# Designing an antibody Fv against an AraC/XylS-type domain

A leucine on a loop between helices stands out on this target, because both chains of the starting antibody gather around it. The target is an HTH araC/xylS-type domain-containing protein from unclassified Acidobacteriota, and the sequence may be just one domain of it. Every structure and effect described here comes from a prediction of the interface, not from measurement.

Target sequence: MKITDFIDNHPGKVDCNLDNICKQLGLALSGRQARRVFRRAMRIGFKEYLKKSRLAFAAEQLKKTTTVPIKAIAADAGYERTAEFGRSFKSLFLLSPTEFRAVWRQNKRAA

Starting Fv: VH: EVQLVESGGGLVRPGRSLRLSCTVSGFPVGDYAISWVRQAPGKGLEWISFINSKAYDSTKEYAASVKGRFTISRDDSKNIAYLQMNSLKTEDTAVYYCTRVTNTSGRIGLPGVMHVWGQGTTVTVSS VL: DIQMTQSPSSLSASVGDRVTITCRTSQDISSNLAWYQQKPGKAPKLLIFDAFMRYTGVPSRFSGSGSGTVFTLTISSLQPEDFAAYYCQQGYSFPLTFGQGTRLEIK

In silico complex, binder last:
């Protein structure tokens, strides 16, 4: 799906407004039409998909570095507030960003 | 604080019905997937039912052992999930747990992991 | 349906021992495996998700490994509170399935 490809390549830079995304991609769809098409095709709402995509991007960044501050990773994932990022990340990945990074490092060192 | 509390268990005769409730606090019940897992005395864990979050259109799933007899549902205004159990059999005797489920995988549509559990309610089906 | 087979079914060990429990799946589930601990009369609690990610509050002596079809839970130095039942669970496809369980007892 063109919308998911766009999100997956640039999750932290994607506007949460689906009307704007359709304009950027040159799609002849209203935001309302696009939301319905997206939900039918993906079996998930657009807002939740974007949230999951941004958090997955952040998780990959946490795996790659020990030195980049959590605040910077949150900003790169499209979050204005680090606290909101922390809550959302923990809701999906069950660990705070700090815990996630620490546990990932411990497992990689053991391997 | 996130909590799930099961209620409605008891002793019933085979063929009868029972409705279990899972009272949820600390989060809107429609924001997460909810699952029922049971454990017969001295036995292992058996998943039996699942209702997805509203973001996934509240789709429902059942284990073959209960499909057609059990119905999972949710009342968002009361913050309660339910398991309606009809045509109960002696093999339905178990402790019934409700759980909150999260898909941590990054792939859309996977069932996920049960990270919050209630303490369970006991159902005994006996003549 | 994805069958989950744990080994051993029961295990006796002493405090301070290192133990390993294995979970085998009938098909590739990538890293979509969770481990639970259950003490008598209590609800299960999550230990490990995504094969090796330790849940909040779980002691570092618990570790998970594996992907695909073979997974392990390791307890590096048993403590008295670790004597319990352990279950693996796949979160890859419906129906959700658990291993049959492993009972870990004091030797």
């Amino acid at each position: 799906m063109k919308i998911t490809d766009f999100i997956d390549n640039h999750p932290g830079k994607v506007d949460c407004n689906l009307d704007n995304i359709c304009k950027q991609l040159g799609l002849a769809l209203s935001g309302r039409q696009a939301r319905r098409v997206f939900r039918r095709a993906m079996r998930i709402g657009f807002k939740e998909y974007l949230k999951k995509s941004r958090l997955a991007f952040a998780a990959e960044q946490l795996k790659k570095t020990t030195t980049v501050p959590i605040k910077a990773i949150a900003a790169d994932a499209g979050y204005e507030r680090t606290a909101e990022f922390g809550r959302s990340f923990k809701s999906l990945f069950l660990l705070s960003p700090t815990e996630f990074r620490a546990v990932w490092r411990q497992n990689k060192r053991a391997a | 604080e996130v909590q799930l509390v099961e209620s409605g268990g008891g002793l019933v005769r085979p063929g009868r019905s029972l409705r279990l409730s899972c009272t949820v606090s600390g989060f809107p019940v429609g924001d997460y997937a909810i699952s029922w897992v049971r454990q017969a005395p001295g036995k292992g864990l058996e998943w039996i039912s699942f209702i997805n979050s509203k973001a996934y259109d509240s789709t429902k799933e059942y284990a073959a052992s209960v499909k057609g007899r059990f119905t999972i549902s949710r009342d968002d205004s009361k913050n309660i999930a339910y398991l309606q159990m009809n045509s109960l059999k002696t093999e339905d005797t178990a402790v019934y747990y409700c759980t909150r489920v999260t898909n941590t995988s990054g792939r859309i549509g996977l069932p996920g992991v049960m990270h919050v559990w209630g303490q369970g309610t006991t159902v005994t089906v006996s003549s | 349906d994805i069958q989950m087979t744990q080994s051993p079914s029961s295990l006796s060990a002493s405090v301070g021992d290192r133990v390993t429990i294995t979970c085998r799946t009938s098909q590739d589930i990538s890293s979509n495996l969770a481990w639970y601990q259950q003490k008598p009369g209590k609800a299960p609690k999550l230990l490990i998700f995504d094969a090796f990610m330790r849940y909040t509050g779980v002691p570092s002596r618990f570790s998970g490994s594996g992907s695909g079809t073979v997974f392990t839970l390791t307890i590096s130095s048993l403590q008295p509170e670790d004597f319990a039942a352990y279950y693996c669970q796949q979160g890859y496809s419906f129906p959700l399935t658990f291993g049959q369980g492993t009972r870990l007892e004091i030797k």

Numbering is sequential along each chain. Binder residues are marked heavy or light, and all others belong to the target, including that leucine, L94. Each round is compared with the baseline, the best design so far.

## Round 1. What happens with heavy Y56L/light F49Y?

The pair scores far below the baseline and is dropped. Heavy Y56, in CDR-H2, rests against target I44, while the framework residue light F49 lies over F93, L94 and L95. With both replacements, the Fv can no longer be placed with confidence. Losing the heavy-chain ring or bringing a hydroxyl up to a hydrophobic loop could each be costly, but this round cannot separate them.

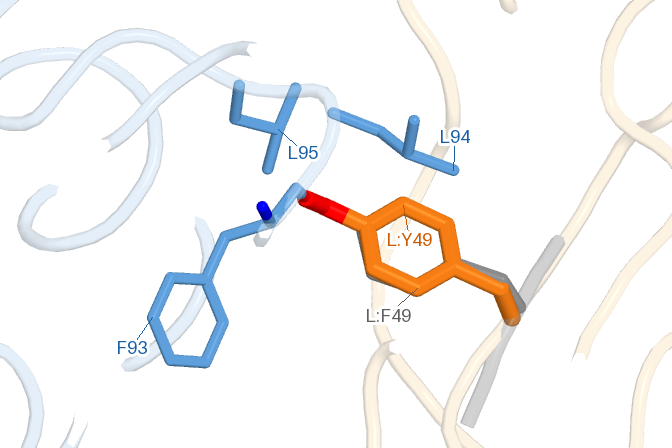
Light F49Y beside target F93, L94 and L95, with the old side chain in gray, the new one in orange and target residues in blue. Throughout, dashed lines are the polar contacts of just the one model drawn; the text follows the consensus of the predictions, so the two can differ.

## Round 2. How does light F52Y compare?

It scores level with the baseline and is not adopted. In CDR-L2, light F52 leans on target W104 and N107 and makes a backbone hydrogen bond to N107. Tyrosine preserves both interactions with N107 but gives up W104, which suggests that the tryptophan contact contributes little here.

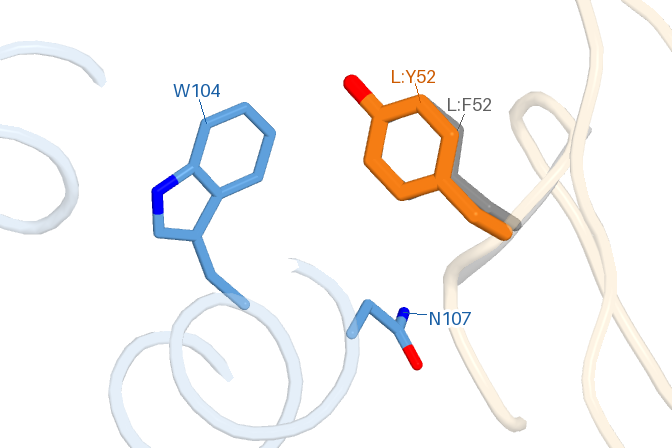
Light F52Y with target W104 and N107.

## Round 3. What is the effect of heavy A55Q?

The replacement is computed to be strongly unfavorable, so alanine stays. Heavy A55, in CDR-H2, sits against target E48, and its backbone hydrogen-bonds to R39 and to the backbone of G45. The glutamine variant has no reliable binding mode. A main chain this close to the target probably leaves little room for a longer side chain.

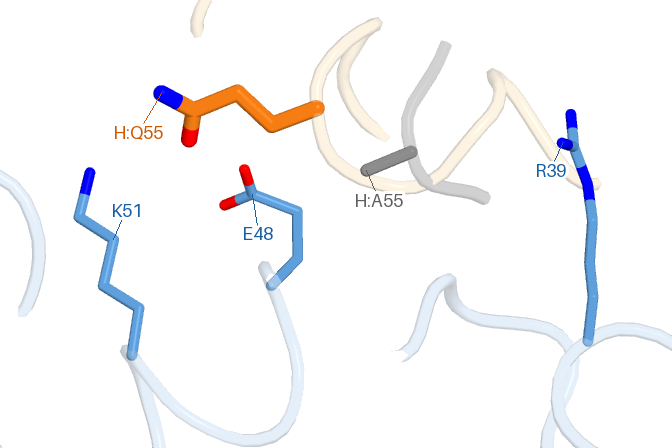
Heavy A55Q with target R39, E48 and K51.

## Round 4. How does heavy T102E fare?

It underperforms in silico and is set aside. Heavy T102, in CDR-H3, nestles against target L92 and L94, whereas the glutamate version yields no dependable model of the complex. A likely reason is that a carboxylate must shed water to lie between two leucines, which offer it nothing in return.

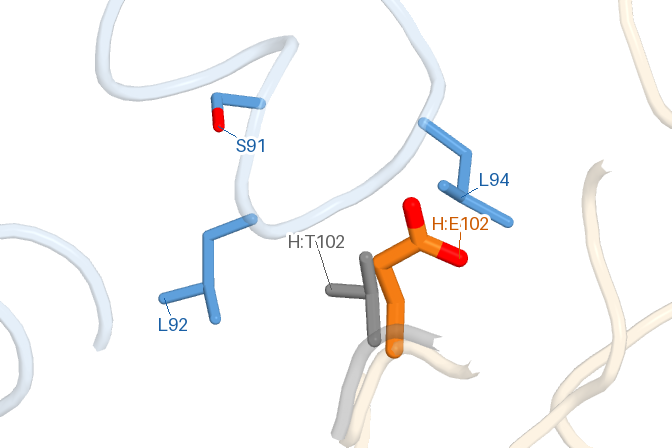
Heavy T102E with target S91, L92 and L94.

## Round 5. What comes of heavy N103E/I108F?

This CDR-H3 pair outperforms the baseline in silico and takes its place. Heavy N103 only grazes target L92, but glutamate there forms a salt bridge with K52. At heavy position 108, isoleucine contacts I44 and Y49, and phenylalanine instead lies against K52 and L92. Meanwhile, heavy A55 loses its backbone hydrogen bonds to R39 and G45.

Lysine offers both a charged tip for an acid and a hydrocarbon stem for a ring, so both replacements make chemical sense. Neither is tested alone, and the credit belongs to the pair.

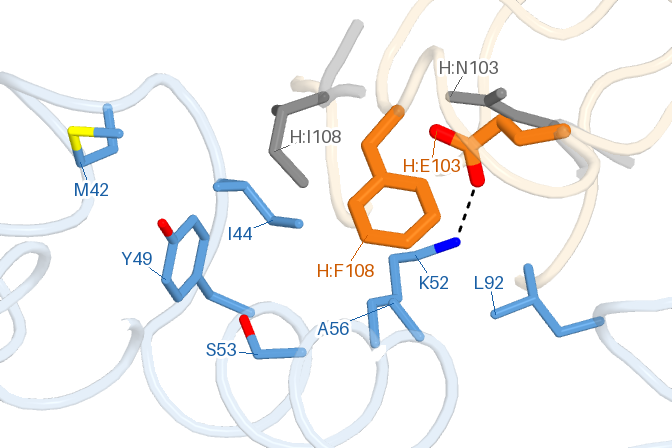
Heavy N103E/I108F with target residues including I44, Y49, K52 and L92.

## Round 6. Where does heavy R107I leave the design?

It scores below the baseline, and arginine is retained. Neither side chain holds a steady contact with the target at this CDR-H3 position, so the contacts do not explain the drop. An effect on loop shape or long-range charge is possible.

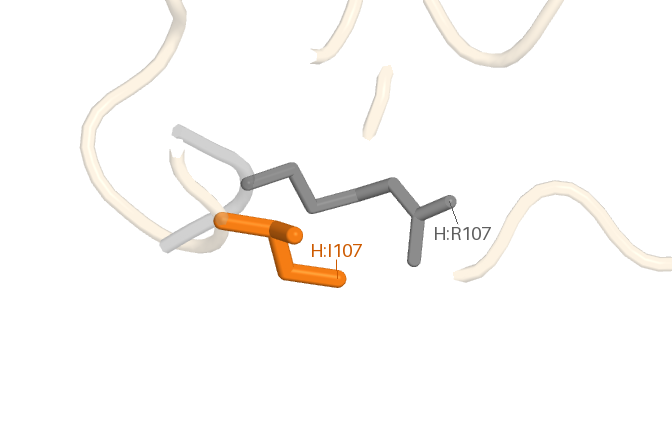
Heavy R107I, with no target residue close enough to be drawn.

## Round 7. What does heavy K54Q do?

The change is computed to be neutral and is not carried forward. Heavy K54, in CDR-H2, just brushes target R39, and the glutamine variant makes a backbone hydrogen bond to it. That bond needs no particular side chain, and gaining it brings no clear benefit.

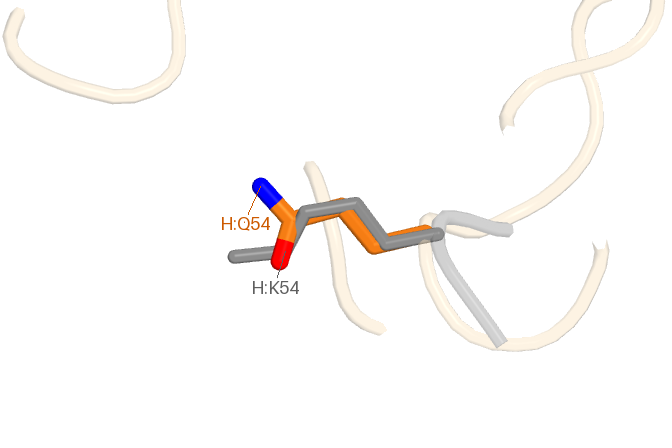
Heavy K54Q, with no target residue near enough to show.

## Round 8. How does light F52L perform?

It performs on a par with the baseline in silico, so phenylalanine remains. Leucine keeps the backbone hydrogen bond to target N107 but no longer rests on W104 or N107. Elsewhere, heavy F108 picks up a contact with Y49. Together with round 2, this suggests that light position 52 does not require an aromatic ring, and that its backbone bond may matter more.

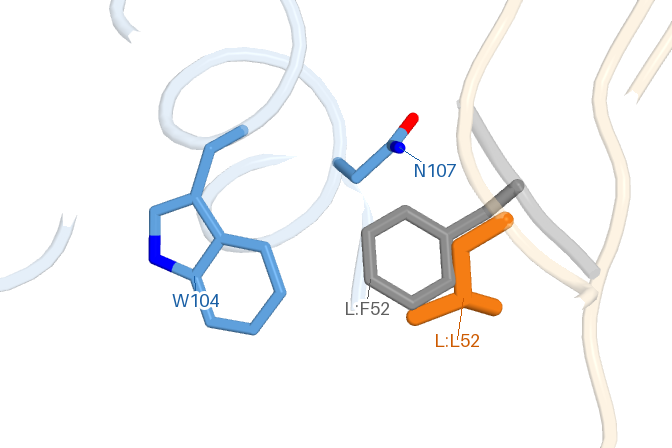
Light F52L with target W104 and N107.

## Round 9. What follows from light Y55E?

The variant underperforms by a wide margin in silico and is discarded. Light Y55, in CDR-L2, covers part of target L94, and with glutamate the predicted docking becomes uncertain. As in round 4, an acid replaces a side chain that touches this leucine. The probable cost is the loss of a broad ring face, compounded by a charge beside a nonpolar surface.

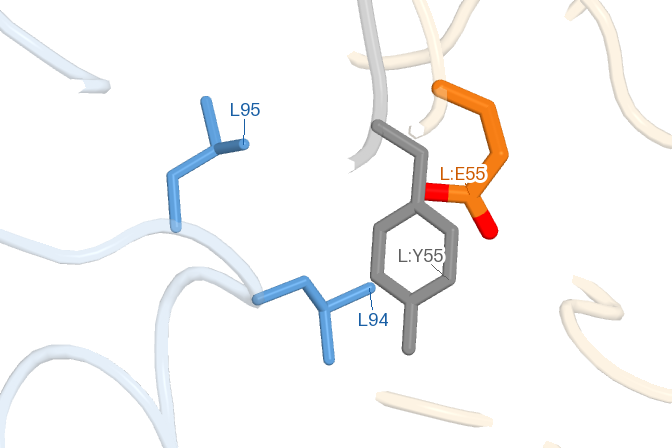
Light Y55E with target L94 and L95.

## Round 10. What is the result of light T56Y?

It scores well below the baseline, which stands. Light T56, in CDR-L2, hydrogen-bonds to the backbone of target L94 and to E99. No trustworthy arrangement emerges with tyrosine. Although it also carries a hydroxyl, that group sits much farther from the main chain, and the ring may be too bulky for a spot that threonine fits.

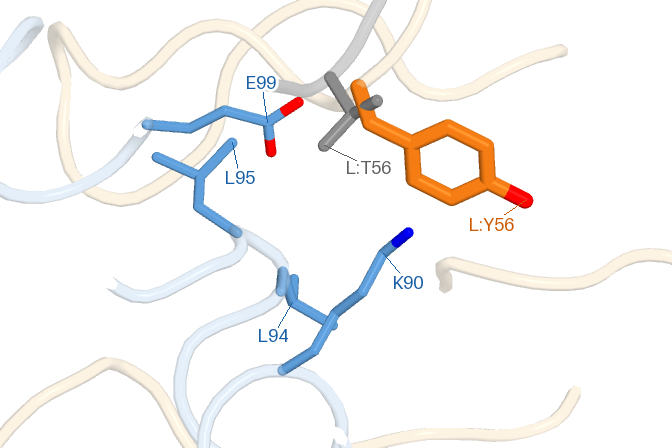
Light T56Y with target K90, L94, L95 and E99.

## Round 11. How does light F49L/T56K turn out?

The combination is computed to be highly unfavorable and is not kept. In the baseline, light F49 contacts target L94 and L95, and light T56 makes its hydrogen bonds to L94 and E99. The variant cannot be positioned reliably. Lysine might seem a good partner for E99, but like tyrosine it is much longer than threonine. The smaller leucine may also cover the loop less well, so either replacement could be responsible.

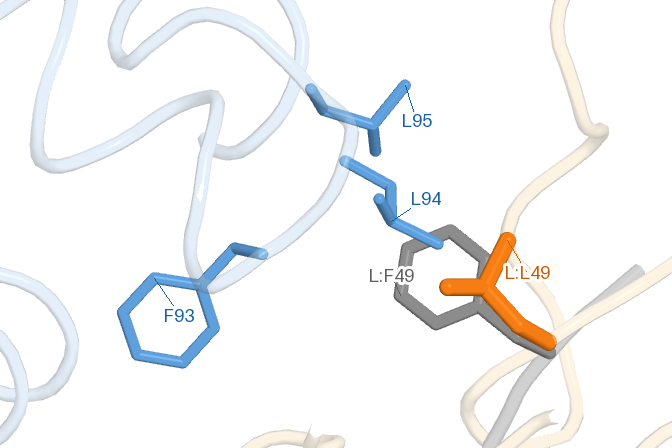
Light F49L with target F93, L94 and L95.

## Round 12. What happens with heavy Y32I?

The replacement is computed to be favorable and joins the baseline. Heavy Y32, in CDR-H1, hydrogen-bonds to target S91, while isoleucine makes no lasting contact. The gains appear in CDR-H3: heavy R100 takes over the bond to S91, and heavy R107 forms a salt bridge with D8 and a hydrogen bond to Y49.

The benefit therefore seems indirect. Removing the tyrosine may let CDR-H3 settle where its arginines can reach polar partners.

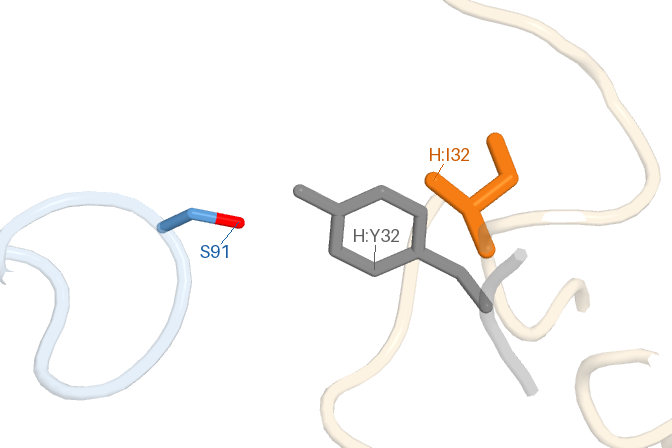
Heavy Y32I with target S91.

## Round 13. What is the effect of heavy L110P?

It scores above the baseline and is carried forward. Heavy L110, in CDR-H3, touches target F93, and proline reaches both F93 and L94. Heavy F108 also gains a contact with L92, while the salt bridge from heavy E103 to K52 disappears. Proline's compact ring and restricted backbone may hold the loop snugly against the hydrophobic patch, apparently outweighing the lost charge pair.

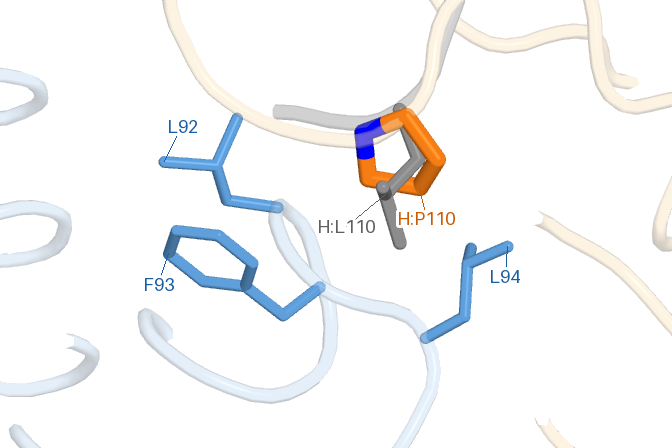
Heavy L110P with target L92, F93 and L94.

## Round 14. How does light F49L/M53I compare?

The pair heavily underperforms in silico and is rejected. Light F49 lies on target L94 and L95, and light M53, in CDR-L2, extends across F100, V103 and W104. With both replaced, the model finds no convincing placement. Branched isoleucine may fit that helix less well than flexible methionine. However, light F49L also appears in round 11, so it could account for the drop by itself.

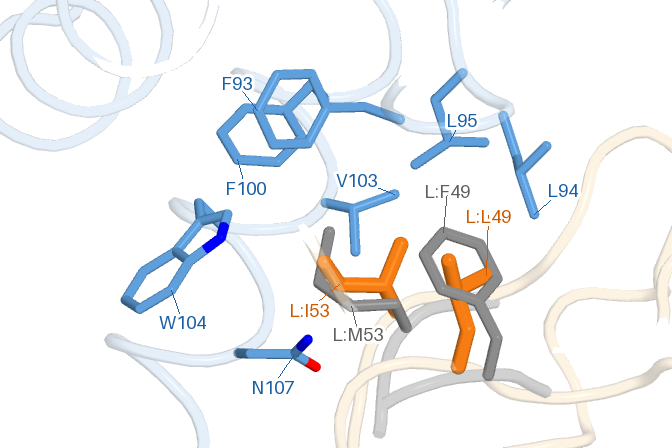
Light F49L/M53I with target residues including L94, L95, F100, V103 and W104.

## Which design comes out on top?

The best is the round 13 design, which carries heavy Y32I/N103E/I108F/L110P and an unchanged light chain. It scores far above the starting Fv, although its predicted interface is only moderately confident.

Final Fv: VH: EVQLVESGGGLVRPGRSLRLSCTVSGFPVGDIAISWVRQAPGKGLEWISFINSKAYDSTKEYAASVKGRFTISRDDSKNIAYLQMNSLKTEDTAVYYCTRVTETSGRFGPPGVMHVWGQGTTVTVSS VL: DIQMTQSPSSLSASVGDRVTITCRTSQDISSNLAWYQQKPGKAPKLLIFDAFMRYTGVPSRFSGSGSGTVFTLTISSLQPEDFAAYYCQQGYSFPLTFGQGTRLEIK

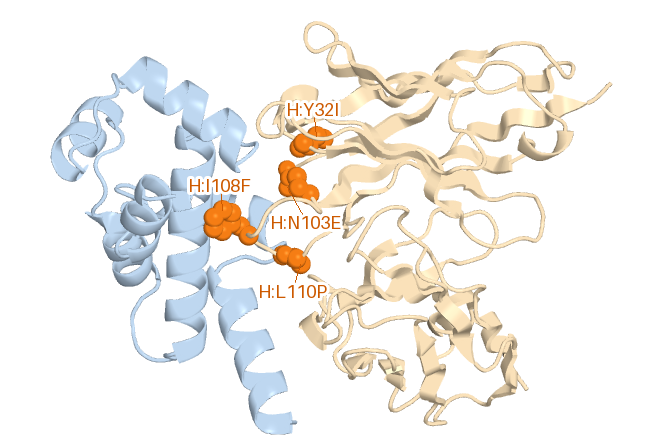
The whole final complex, with the target in pale blue, the binder in pale orange and side chains that differ from the start as orange spheres.

## What does this target want from a binder?

The predictions favor uncharged, close-fitting cover for the target's hydrophobic stretch from L92 to L95. Heavy T102, P110, V113 and H115 and light F49 and Y55 all meet L94. Beside them, the ring of heavy F108 spans Y49, K52, S53, A56 and L92, and light M53 covers F100, V103 and W104.

Around this core, the modelled interface uses matched polar groups: heavy R107 with D8 and Y49, heavy R100 with S91, heavy D57 with R39, and light R54 with Q106. Small side chains are favored at heavy A55, against E48, and at light T56, whose hydroxyl suits E99. Heavy position 32 does better with isoleucine than tyrosine, while heavy 54 and light 52 tolerate the alternatives tried.

The predictions argue against acids next to L94, longer side chains at heavy 55 or light 56, and isoleucine at heavy 107. Light F49, light M53 and heavy Y56 are also safest left alone, though the evidence for each comes only from paired replacements.